The starting design is an antibody Fv directed at SYT1, an Arf guanine nucleotide exchange factor from Saccharomyces cerevisiae. Every structure and binding effect described here is predicted by computer, not measured.

Target: SRRSSSIVNALSSFVNLRSSSLSSSRQQHLQQQQQLQQKLDVSLEDLPPVPAPEFSDSCKDFLIKLAPYGKFIGIILTEKDDEFKKNCLNYLLTNCFEFKNDPLDIALRKLLMFLELPKETQQIDRLIMAFSFAYYKAQKSYSKKKGIECPWSNADQVYFIAFSLLMLHTDYFNPNNKSKMTKHDFVDLVHNDKYSGGNEIPMAVLTYFYENVTAK

Starting design: VH: EVQLVQSGAEVKKPGASVKVSCKASGYYFVVYWIHWVRQAPGQGLEWIGGINQELGTTKYRQKFQGRVTMTADTSTSTVYMELSSLRSEDTAVYYCARETRPYFNGTSPEGMDVWGQGTLVTVSS VL: DVQVTQSPSSLSASVGDRVTITCRSSQSLLTYYGYTYLSWYLHKPGKAPQLLIYEVSNRFSGVPDRFSGSGSGTDFTLTISSLQPEDFATYYCMQSDQLPYTFGQGTKVEIK

A model of the two together, with the target as the first chain:
């Protein structure tokens, strides 16, 4: 749909524009991965038909079968409402990504560097929600190990903030938008959301996200 | 306070066009979808379409495709709905309404929380 | 298109009565993570519609506790536990799971 296409364009540009906020070696690694993906210029339709899971497959077994599909694995695992594929996506994000002490903006960039965003809105939601659960679990575990309180109330809060960061980037860097979202606008949007606990996020944290997301 | 204020009532002849405005205030205008909903006399509510002002995306119900155009002026925080080739069955009260959350929160809107006061459009010969 | 159908089309009730309105969708509105984008609105003549319930059962800010929503899949219900004078209005359900967004035909709640 038009709605999902617009979101995909916005999210794709997020990955391409935010490398400057990372360390030099991480910036170089991210840029190399992006360039490799672009150079391949391969679509999912150009690859062999995706294998169906066998009744005896574990999540790991099926992910090994999907390895040749690379960046498309996220699209494949979110294609339809499928409990096995949902479990495989959760397995992938928990065991193949390292989020433990990353700020949310960095963790989201890692995700989108390795996995191509689906085009359909429902698939985007499945991917970002699964990411939010995995990130929340990693942050909760890390906080417990360090003896500190987890800064996140639940995965839904992470999900809301993750999408808020992507919206901020889209608004701020849209060349057709002459009025940019200010820090006050961003904080107001997040704090006025009564559905996901955005009002619980401290000003200092939102300031950090705003400055990192809007940095050139 | 969040508000949507619409332009005044219009009387039009069949075949003419009407352009209704909806001015937003009290919130960050461009990131919330604005929808248009109408109610003809004795009828229920009917969704016409919507616009995402930041991304420039419009969605129209198929029966209005080709007759409706939705635009926005971000400098005045105003959206417009223009309906052409008017017929008597287009006589209705037209409402603009804002989605509850900005365009990225969830894939579908959870509802429309702020509504304009309505604009009566009467089409008669 | 997803059709939503309300029942009854109208009803008469007295202040203090329990009122129940149903909404049936032509296809399931259940999404991948279990969200269901069905909302309820109150509409009085000469006024704009007002959001009452979003995502089946969540009351919108400022909506009194006497309003509640329930249901899943294709069958949904709005309940007013003790009708008040200001509740005499027409009520609409709306699905926003798929384009085009569609409203039920409305249920007029009238004073007996």
């Amino acid at each position: 749909s038009r709605r999902s296409s617009s979101i995909v364009n916005a999210l794709s540009s997020f990955v391409n524009l935010r490398s400057s906020s990372l360390s030099s070696s991480r910036q170089q690694h991210l840029q190399q991965q992006q360039q490799l993906q672009q150079k391949l210029d391969v679509s999912l339709e150009d690859l062999p038909p995706v294998p169906a899971p066998e009744f005896s497959d574990s999540c790991k077994d099926f992910l090994i079968k999907l390895a040749p599909y690379g960046k498309f694995i996220g699209i494949i695992l979110t294609e339809k409402d499928d409990e096995f594929k949902k479990n495989c996506l959760n397995y992938l994000l928990t065991n193949c990504f390292e989020f433990k002490n990353d700020p949310l903006d960095i963790a989201l960039r890692k995700l989108l560097m390795f996995l191509e965003l689906p085009k359909e809105t429902q698939q985007i939601d499945r991917l970002i929600m699964a990411f939010s659960f995995a990130y929340y679990k990693a942050q909760k575990s890390y906080s417990k190990k360090k003896g500190i309180e987890c800064p996140w109330s639940n995965a839904d809060q992470v999900y809301f903030i993750a999408f808020s960061l992507l919206m901020l980037h889209t608004d701020y860097f849209n060349p057709n938008n002459k009025s940019k979202m200010t820090k006050h606008d961003f904080v107001d949007l997040v704090h006025n959301d009564k559905y996901s606990g955005g009002n619980e996020i401290p000003m200092a944290v939102l300031t950090y996200f705003y400055e990192n997301v809007t940095a050139k | 306070e969040v508000q949507l204020v619409q332009s005044g009532a219009e009387v039009k002849k069949p075949g003419a066009s009407v352009k209704v405005s909806c001015k937003a205030s009290g919130y960050y205008f461009v990131v919330y979808w604005i929808h248009w909903v109408r109610q003809a006399p004795g009828q229920g509510l009917e969704w016409i379409g919507g616009i995402n002002q930041e991304l420039g995306t419009t969605k129209y119900r198929q029966k209005f495709q080709g007759r409706v155009t939705m635009t926005a002026d971000t400098s005045t925080s105003t959206v417009y709905m223009e309906l052409s080739s008017l017929r008597s069955e287009d006589t209705a009260v037209y409402y603009c309404a804002r989605e509850t959350r900005p365009y990225f929160n969830g894939t579908s809107p959870e509802g429309m929380d702020v509504w304009g006061q309505g604009t009566l459009v009467t089409v008669s010969s | 298109d997803v059709q939503v159908t309300q029942s009854p089309s109208s009803l008469s009730a007295s202040v203090g009565d329990r009122v129940t309105i149903t909404c049936r969708s032509s296809q399931s509105l259940l999404t991948y993570y279990g969200y269901t984008y069905l909302s309820w609105y109150l509409h009085k003549p000469g006024k704009a519609p007002q959001l009452l319930i979003y995502e089946v059962s969540n009351r919108f800010s400022g909506v009194p506790d006497r309003f509640s929503g329930s249901g899943s899949g294709t069958d949904f219900t709005l309940t007013i536990s003790s009708l008040q004078p200001e509740d005499f209005a027409t009520y609409y359900c709306m699905q926003s799971d798929q384009l085009p967004y569609t409203f039920g035909q409305g249920t007029k709640v009238e004073i007996k």

The prefixes H: and L: mark the binder's heavy and light chains, and unprefixed residues belong to the target. Numbering is sequential along each chain.

In CDR-H3, H:Arg101 forms a salt bridge with Asp193, while H:Phe104 rests on the helical residues Phe163 and Met167. H:Tyr28 and H:Glu54 meet Asp171, and CDR-L1 tyrosines cover Lys86, Arg126 and Met129. Each step alters the template, meaning the best design so far.

## Step 1: H:V30E

What does H:V30E do in CDR-H1? The variant is far inferior by the score. H:Val30 only grazes Asp171, and the glutamate variant cannot be placed reliably. Repulsion between the two carboxylates is a plausible cause.

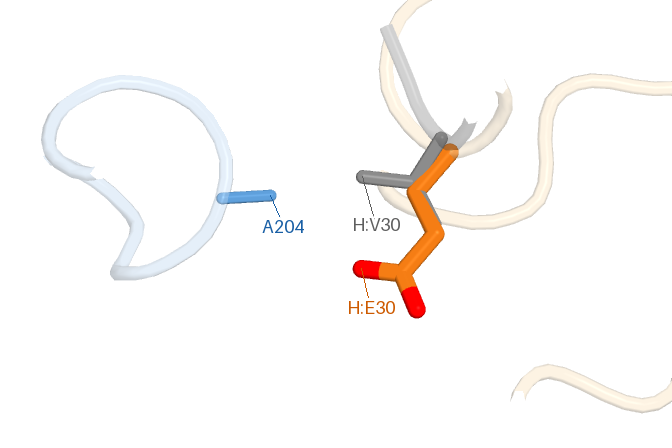
H:V30E with Ala204, the old binder overlaid on the new pose (old side chain gray, new orange, target residues blue). The close-ups each come from a single predicted structure, whose polar contacts are dashed; only those that persist from model to model count as bonds in the text.

## Step 2: H:W33L

How does H:W33L, also in CDR-H1, fare? By the score it is far inferior, and no dependable pose emerges. The tryptophan's faint contact with Arg3 does not explain this; its large ring may instead support the binder's own loops.

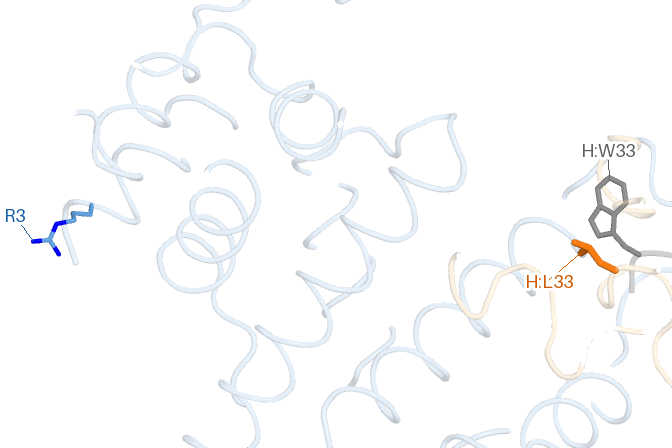
H:W33L with Arg3.

## Step 3: H:V30Q

What follows from H:V30Q? This design is far superior by the score and becomes the template. Glutamine brushes Ser179 as well as Asp171, and the pose shifts. H:Arg101 gains a salt bridge with Asp156, while H:Glu54 and H:Leu55 replace H:Pro102 and H:Tyr103 against Met167. Glutamine resembles glutamate in size, so its neutrality probably matters beside Asp171, though the gain may come through the shifted pose.

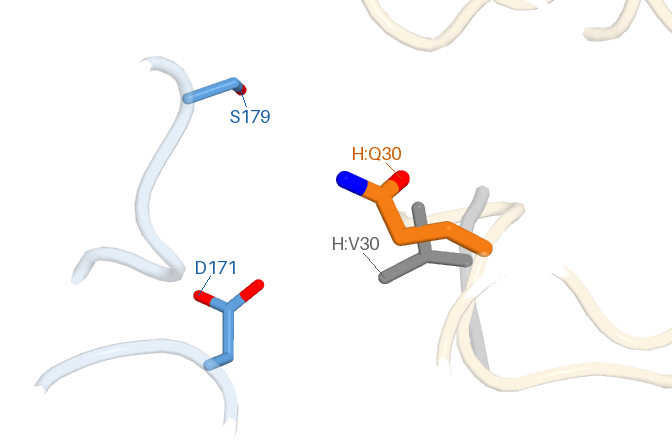
H:V30Q with Asp171 and Ser179, the old binder overlaid on the new pose.

## Step 4: H:R101K

What happens when H:R101K exchanges one positive residue for another in CDR-H3? The result is probably inferior by the score. Arginine pairs with both Asp156 and Asp193 and lies against Phe160 and Tyr195. Lysine keeps only the Asp156 bridge and adds a hydrogen bond to Ser196. Arginine's broad, flat guanidinium group seems better suited to this mix of acids and rings.

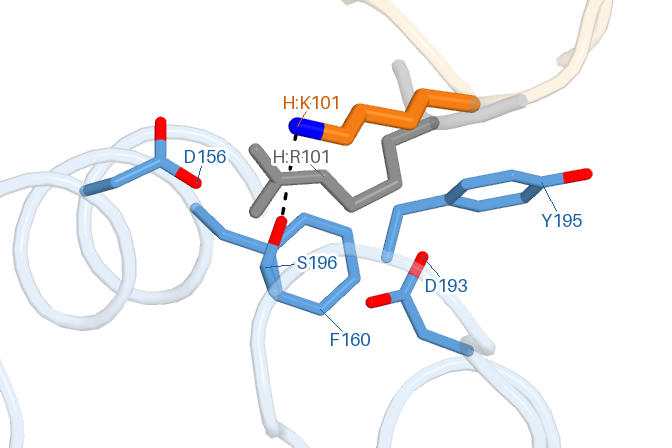
H:R101K with Asp156, Phe160, Asp193, Tyr195 and Ser196.

## Step 5: H:E54R

Where does the charge reversal H:E54R in CDR-H2 rank? It proves far inferior by the score. Glutamate touches Met167 and hydrogen-bonds to the backbone of Asp171, despite their like charges. Arginine yields no trustworthy pose, perhaps because it is too long for the space.

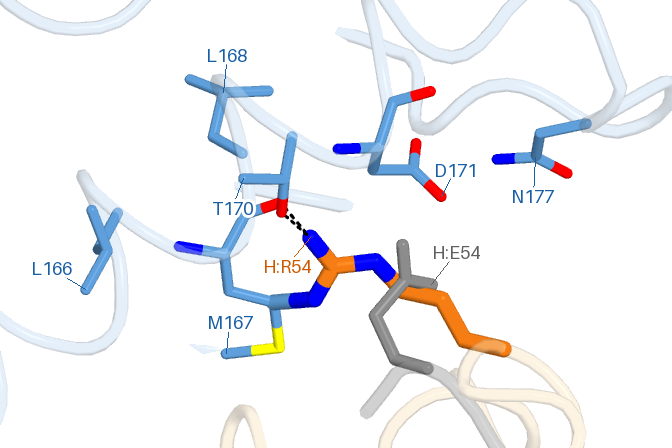
H:E54R with Leu166, Met167, Leu168, Thr170, Asp171 and Asn177.

## Step 6: L:S61D

What is the effect of L:S61D in CDR-L2? The change is inferior by the score. Serine hardly reaches Lys194, whereas aspartate forms a salt bridge with it. However, H:Arg101 loses its bridge to Asp193, H:Thr100 leaves Tyr195, and H:Pro102 leaves Phe163. These CDR-H3 losses appear to outweigh the new contacts.

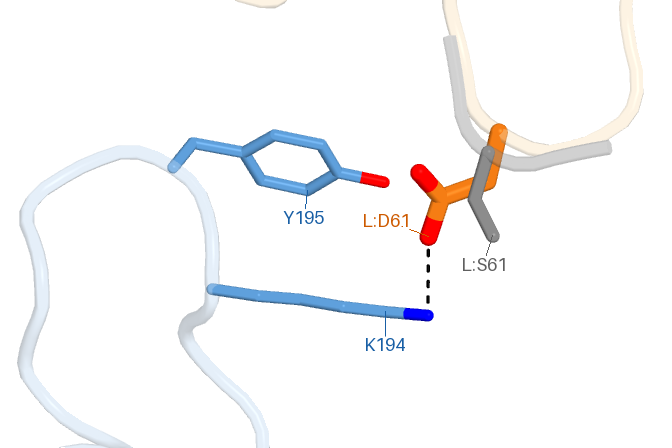
L:S61D with Lys194 and Tyr195.

## Step 7: H:E54S

How does H:E54S compare with the template? It is superior by the score and is carried forward. Serine gives up glutamate's hold on Asp171 and only skims Met167 and Thr170, while H:Val31 gains contact with Leu189. Relief of charge repulsion is a likely reason. Given the arginine result, the position seems to suit something small and neutral.

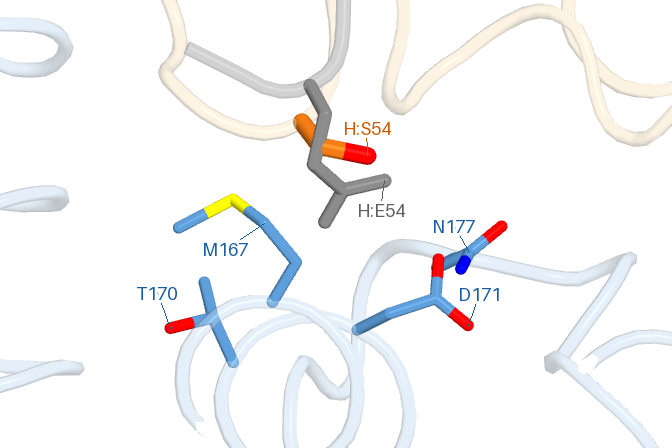
H:E54S with Met167, Thr170, Asp171 and Asn177.

## Step 8: H:Y28W

What comes of swapping aromatic rings in CDR-H1 with H:Y28W? The score rates it far inferior. Tyrosine hydrogen-bonds to Asp171 and nestles against Met181 and Asp185; with tryptophan, the binder's placement is uncertain. The missing hydroxyl, the bulkier ring or both may be responsible.

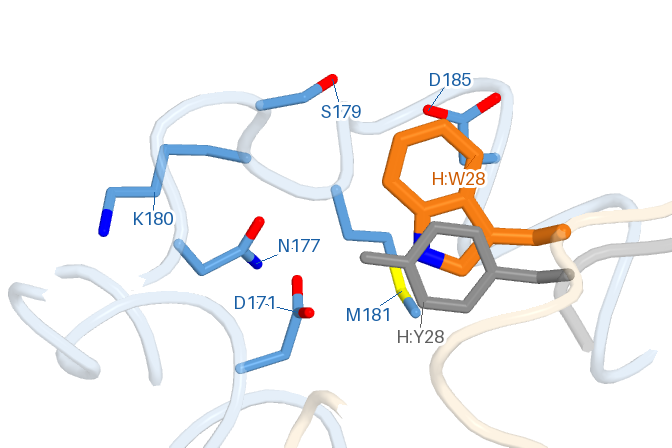
H:Y28W with Asp171, Asn177, Ser179, Lys180, Met181 and Asp185.

## Step 9: H:L55E and H:T100L

How do H:L55E in CDR-H2 and H:T100L in CDR-H3 perform together? The pair is far inferior by the score. In the template, H:Leu55 leans on Met167 and H:Thr100 on Tyr195, but the variant has no reliable pose. A charge beside methionine or crowding at Tyr195 could be at fault; the two effects cannot be separated.

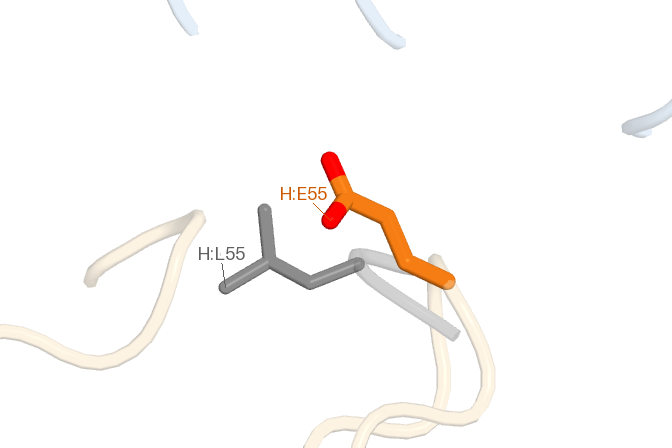
H:L55E, the old binder overlaid on the new pose, with no target residue near enough to draw.

## Step 10: H:Y103I and L:T31F

What about H:Y103I in CDR-H3 combined with L:T31F in CDR-L1? By the score, the combination is far inferior. H:Tyr103 sits against Tyr159, whereas isoleucine merely grazes Phe163. L:Thr31 has no steady partner, and phenylalanine scarcely reaches Asp125. H:Phe104 also loses its backbone hydrogen bond to Tyr159. Poorer contact there may matter, but neither change is tested alone.

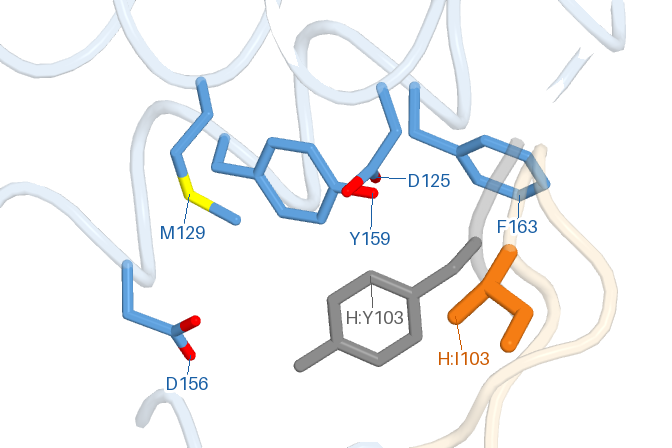
H:Y103I with Asp125, Met129, Asp156, Tyr159 and Phe163.

## Step 11: L:T31Y and L:D97R

What results from pairing L:T31Y in CDR-L1 with L:D97R in CDR-L3? The design is superior by the score, and both changes enter the template. Neither original residue contacts the target steadily. Now L:Tyr31 lies against Asp81, Arg126 and Met129 and hydrogen-bonds to Arg126, while L:Arg97 forms a salt bridge with Asp81. Both the polar ring and the complementary charge plausibly help, though their shares are unknown.

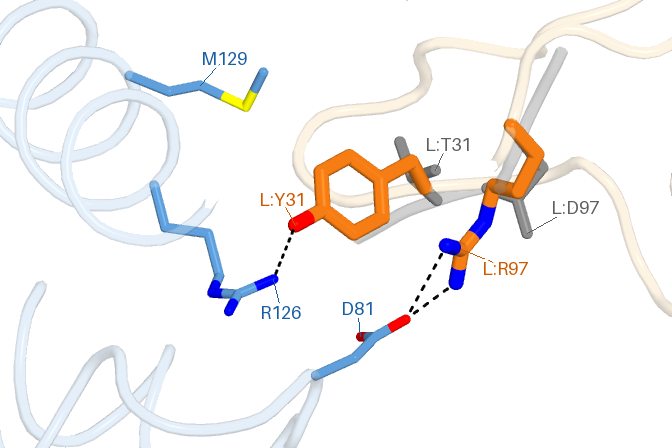
L:T31Y and L:D97R with Asp81, Arg126 and Met129.

## Step 12: H:P102L

How does the design respond to H:P102L in CDR-H3? It comes out inferior by the score. Leucine keeps proline's contacts with Phe163 and Leu189 and adds Phe160. Yet H:Tyr28 loses its hydrogen bonds to the backbone of Ser179 and Met181. Proline's compact, rigid ring may help seat the neighboring loops.

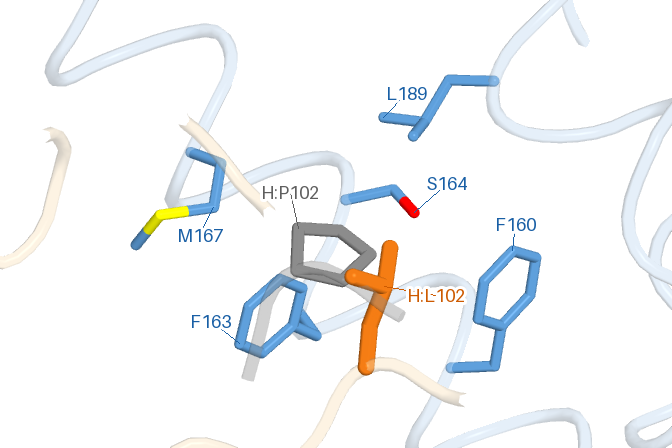
H:P102L with Phe160, Phe163, Ser164, Met167 and Leu189.

## Step 13: H:F104V

What does shrinking a CDR-H3 side chain with H:F104V do? The variant is about equal by the score, so the template stays. Phenylalanine touches Ile124, Phe163, Leu166 and Met167; valine keeps Ile124 and Met167 and picks up Thr121. A smaller hydrophobic residue apparently suffices.

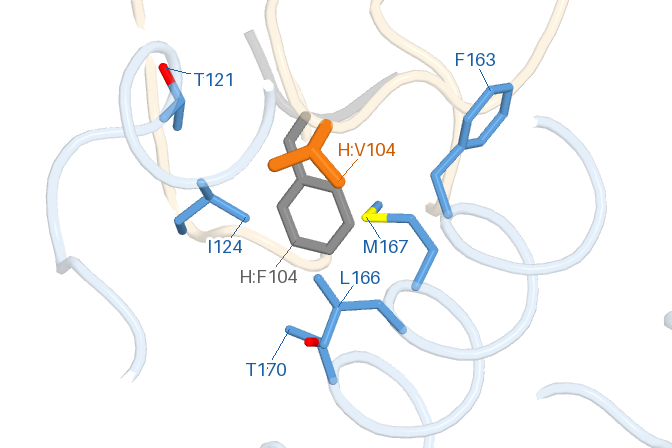
H:F104V with Thr121, Ile124, Phe163, Leu166, Met167 and Thr170.

## Step 14: L:F60Y

What happens when L:F60Y adds a hydroxyl in CDR-L2? The score puts it roughly level with the template, which is kept. Phenylalanine meets Lys194 and Tyr195, while tyrosine retains only Tyr195. The hydroxyl finds no hydrogen-bond partner on the target and seems to add little.

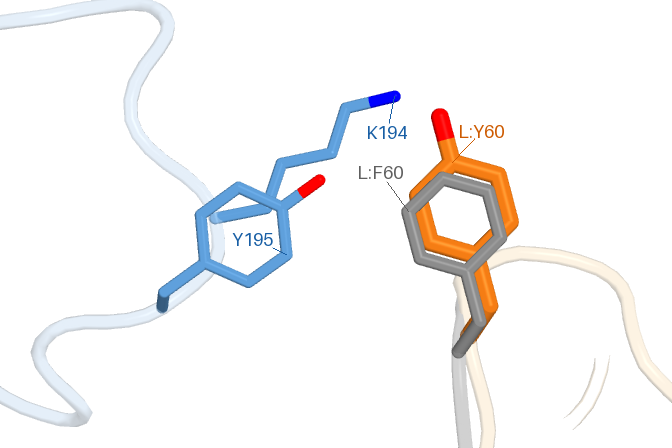
L:F60Y with Lys194 and Tyr195.

## The best design

The best design carries H:V30Q, H:E54S, L:T31Y and L:D97R. It is far superior to the start by the score, and its interface is predicted with confidence.

Final design: VH: EVQLVQSGAEVKKPGASVKVSCKASGYYFQVYWIHWVRQAPGQGLEWIGGINQSLGTTKYRQKFQGRVTMTADTSTSTVYMELSSLRSEDTAVYYCARETRPYFNGTSPEGMDVWGQGTLVTVSS VL: DVQVTQSPSSLSASVGDRVTITCRSSQSLLYYYGYTYLSWYLHKPGKAPQLLIYEVSNRFSGVPDRFSGSGSGTDFTLTISSLQPEDFATYYCMQSRQLPYTFGQGTKVEIK

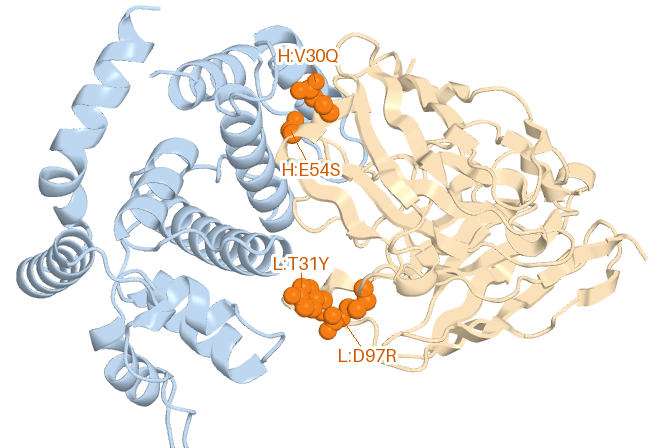
The final complex, with the target pale blue, the binder pale orange and side chains that differ from the start as orange spheres.

## What this target wants

Around Asp171, the predictions favor neutral hydrogen-bonding residues: H:Tyr28, H:Gln30 and the small H:Ser54 all bond to it in the final model. In CDR-H3, they lean toward H:Arg101 spanning Asp156 and Asp193, and favor H:Pro102 against Phe163 and Leu189. H:Tyr103 covers Tyr159, and the adjacent hydrophobic patch accepts either H:Phe104 or valine. On the light chain, L:Tyr31 and L:Arg97 are favored as a pair near Asp81 and Arg126.

The predictions argue against glutamate or added bulk at the tested sites beside Asp171 in specific forms: H:Glu30, H:Glu54, H:Arg54 and H:Trp28. They also disfavor leucine in place of H:Trp33 or H:Pro102, H:L55E with H:T100L, and H:Y103I with L:T31F. Even a new salt bridge, such as that to Lys194, can accompany weaker predicted binding when established contacts are lost.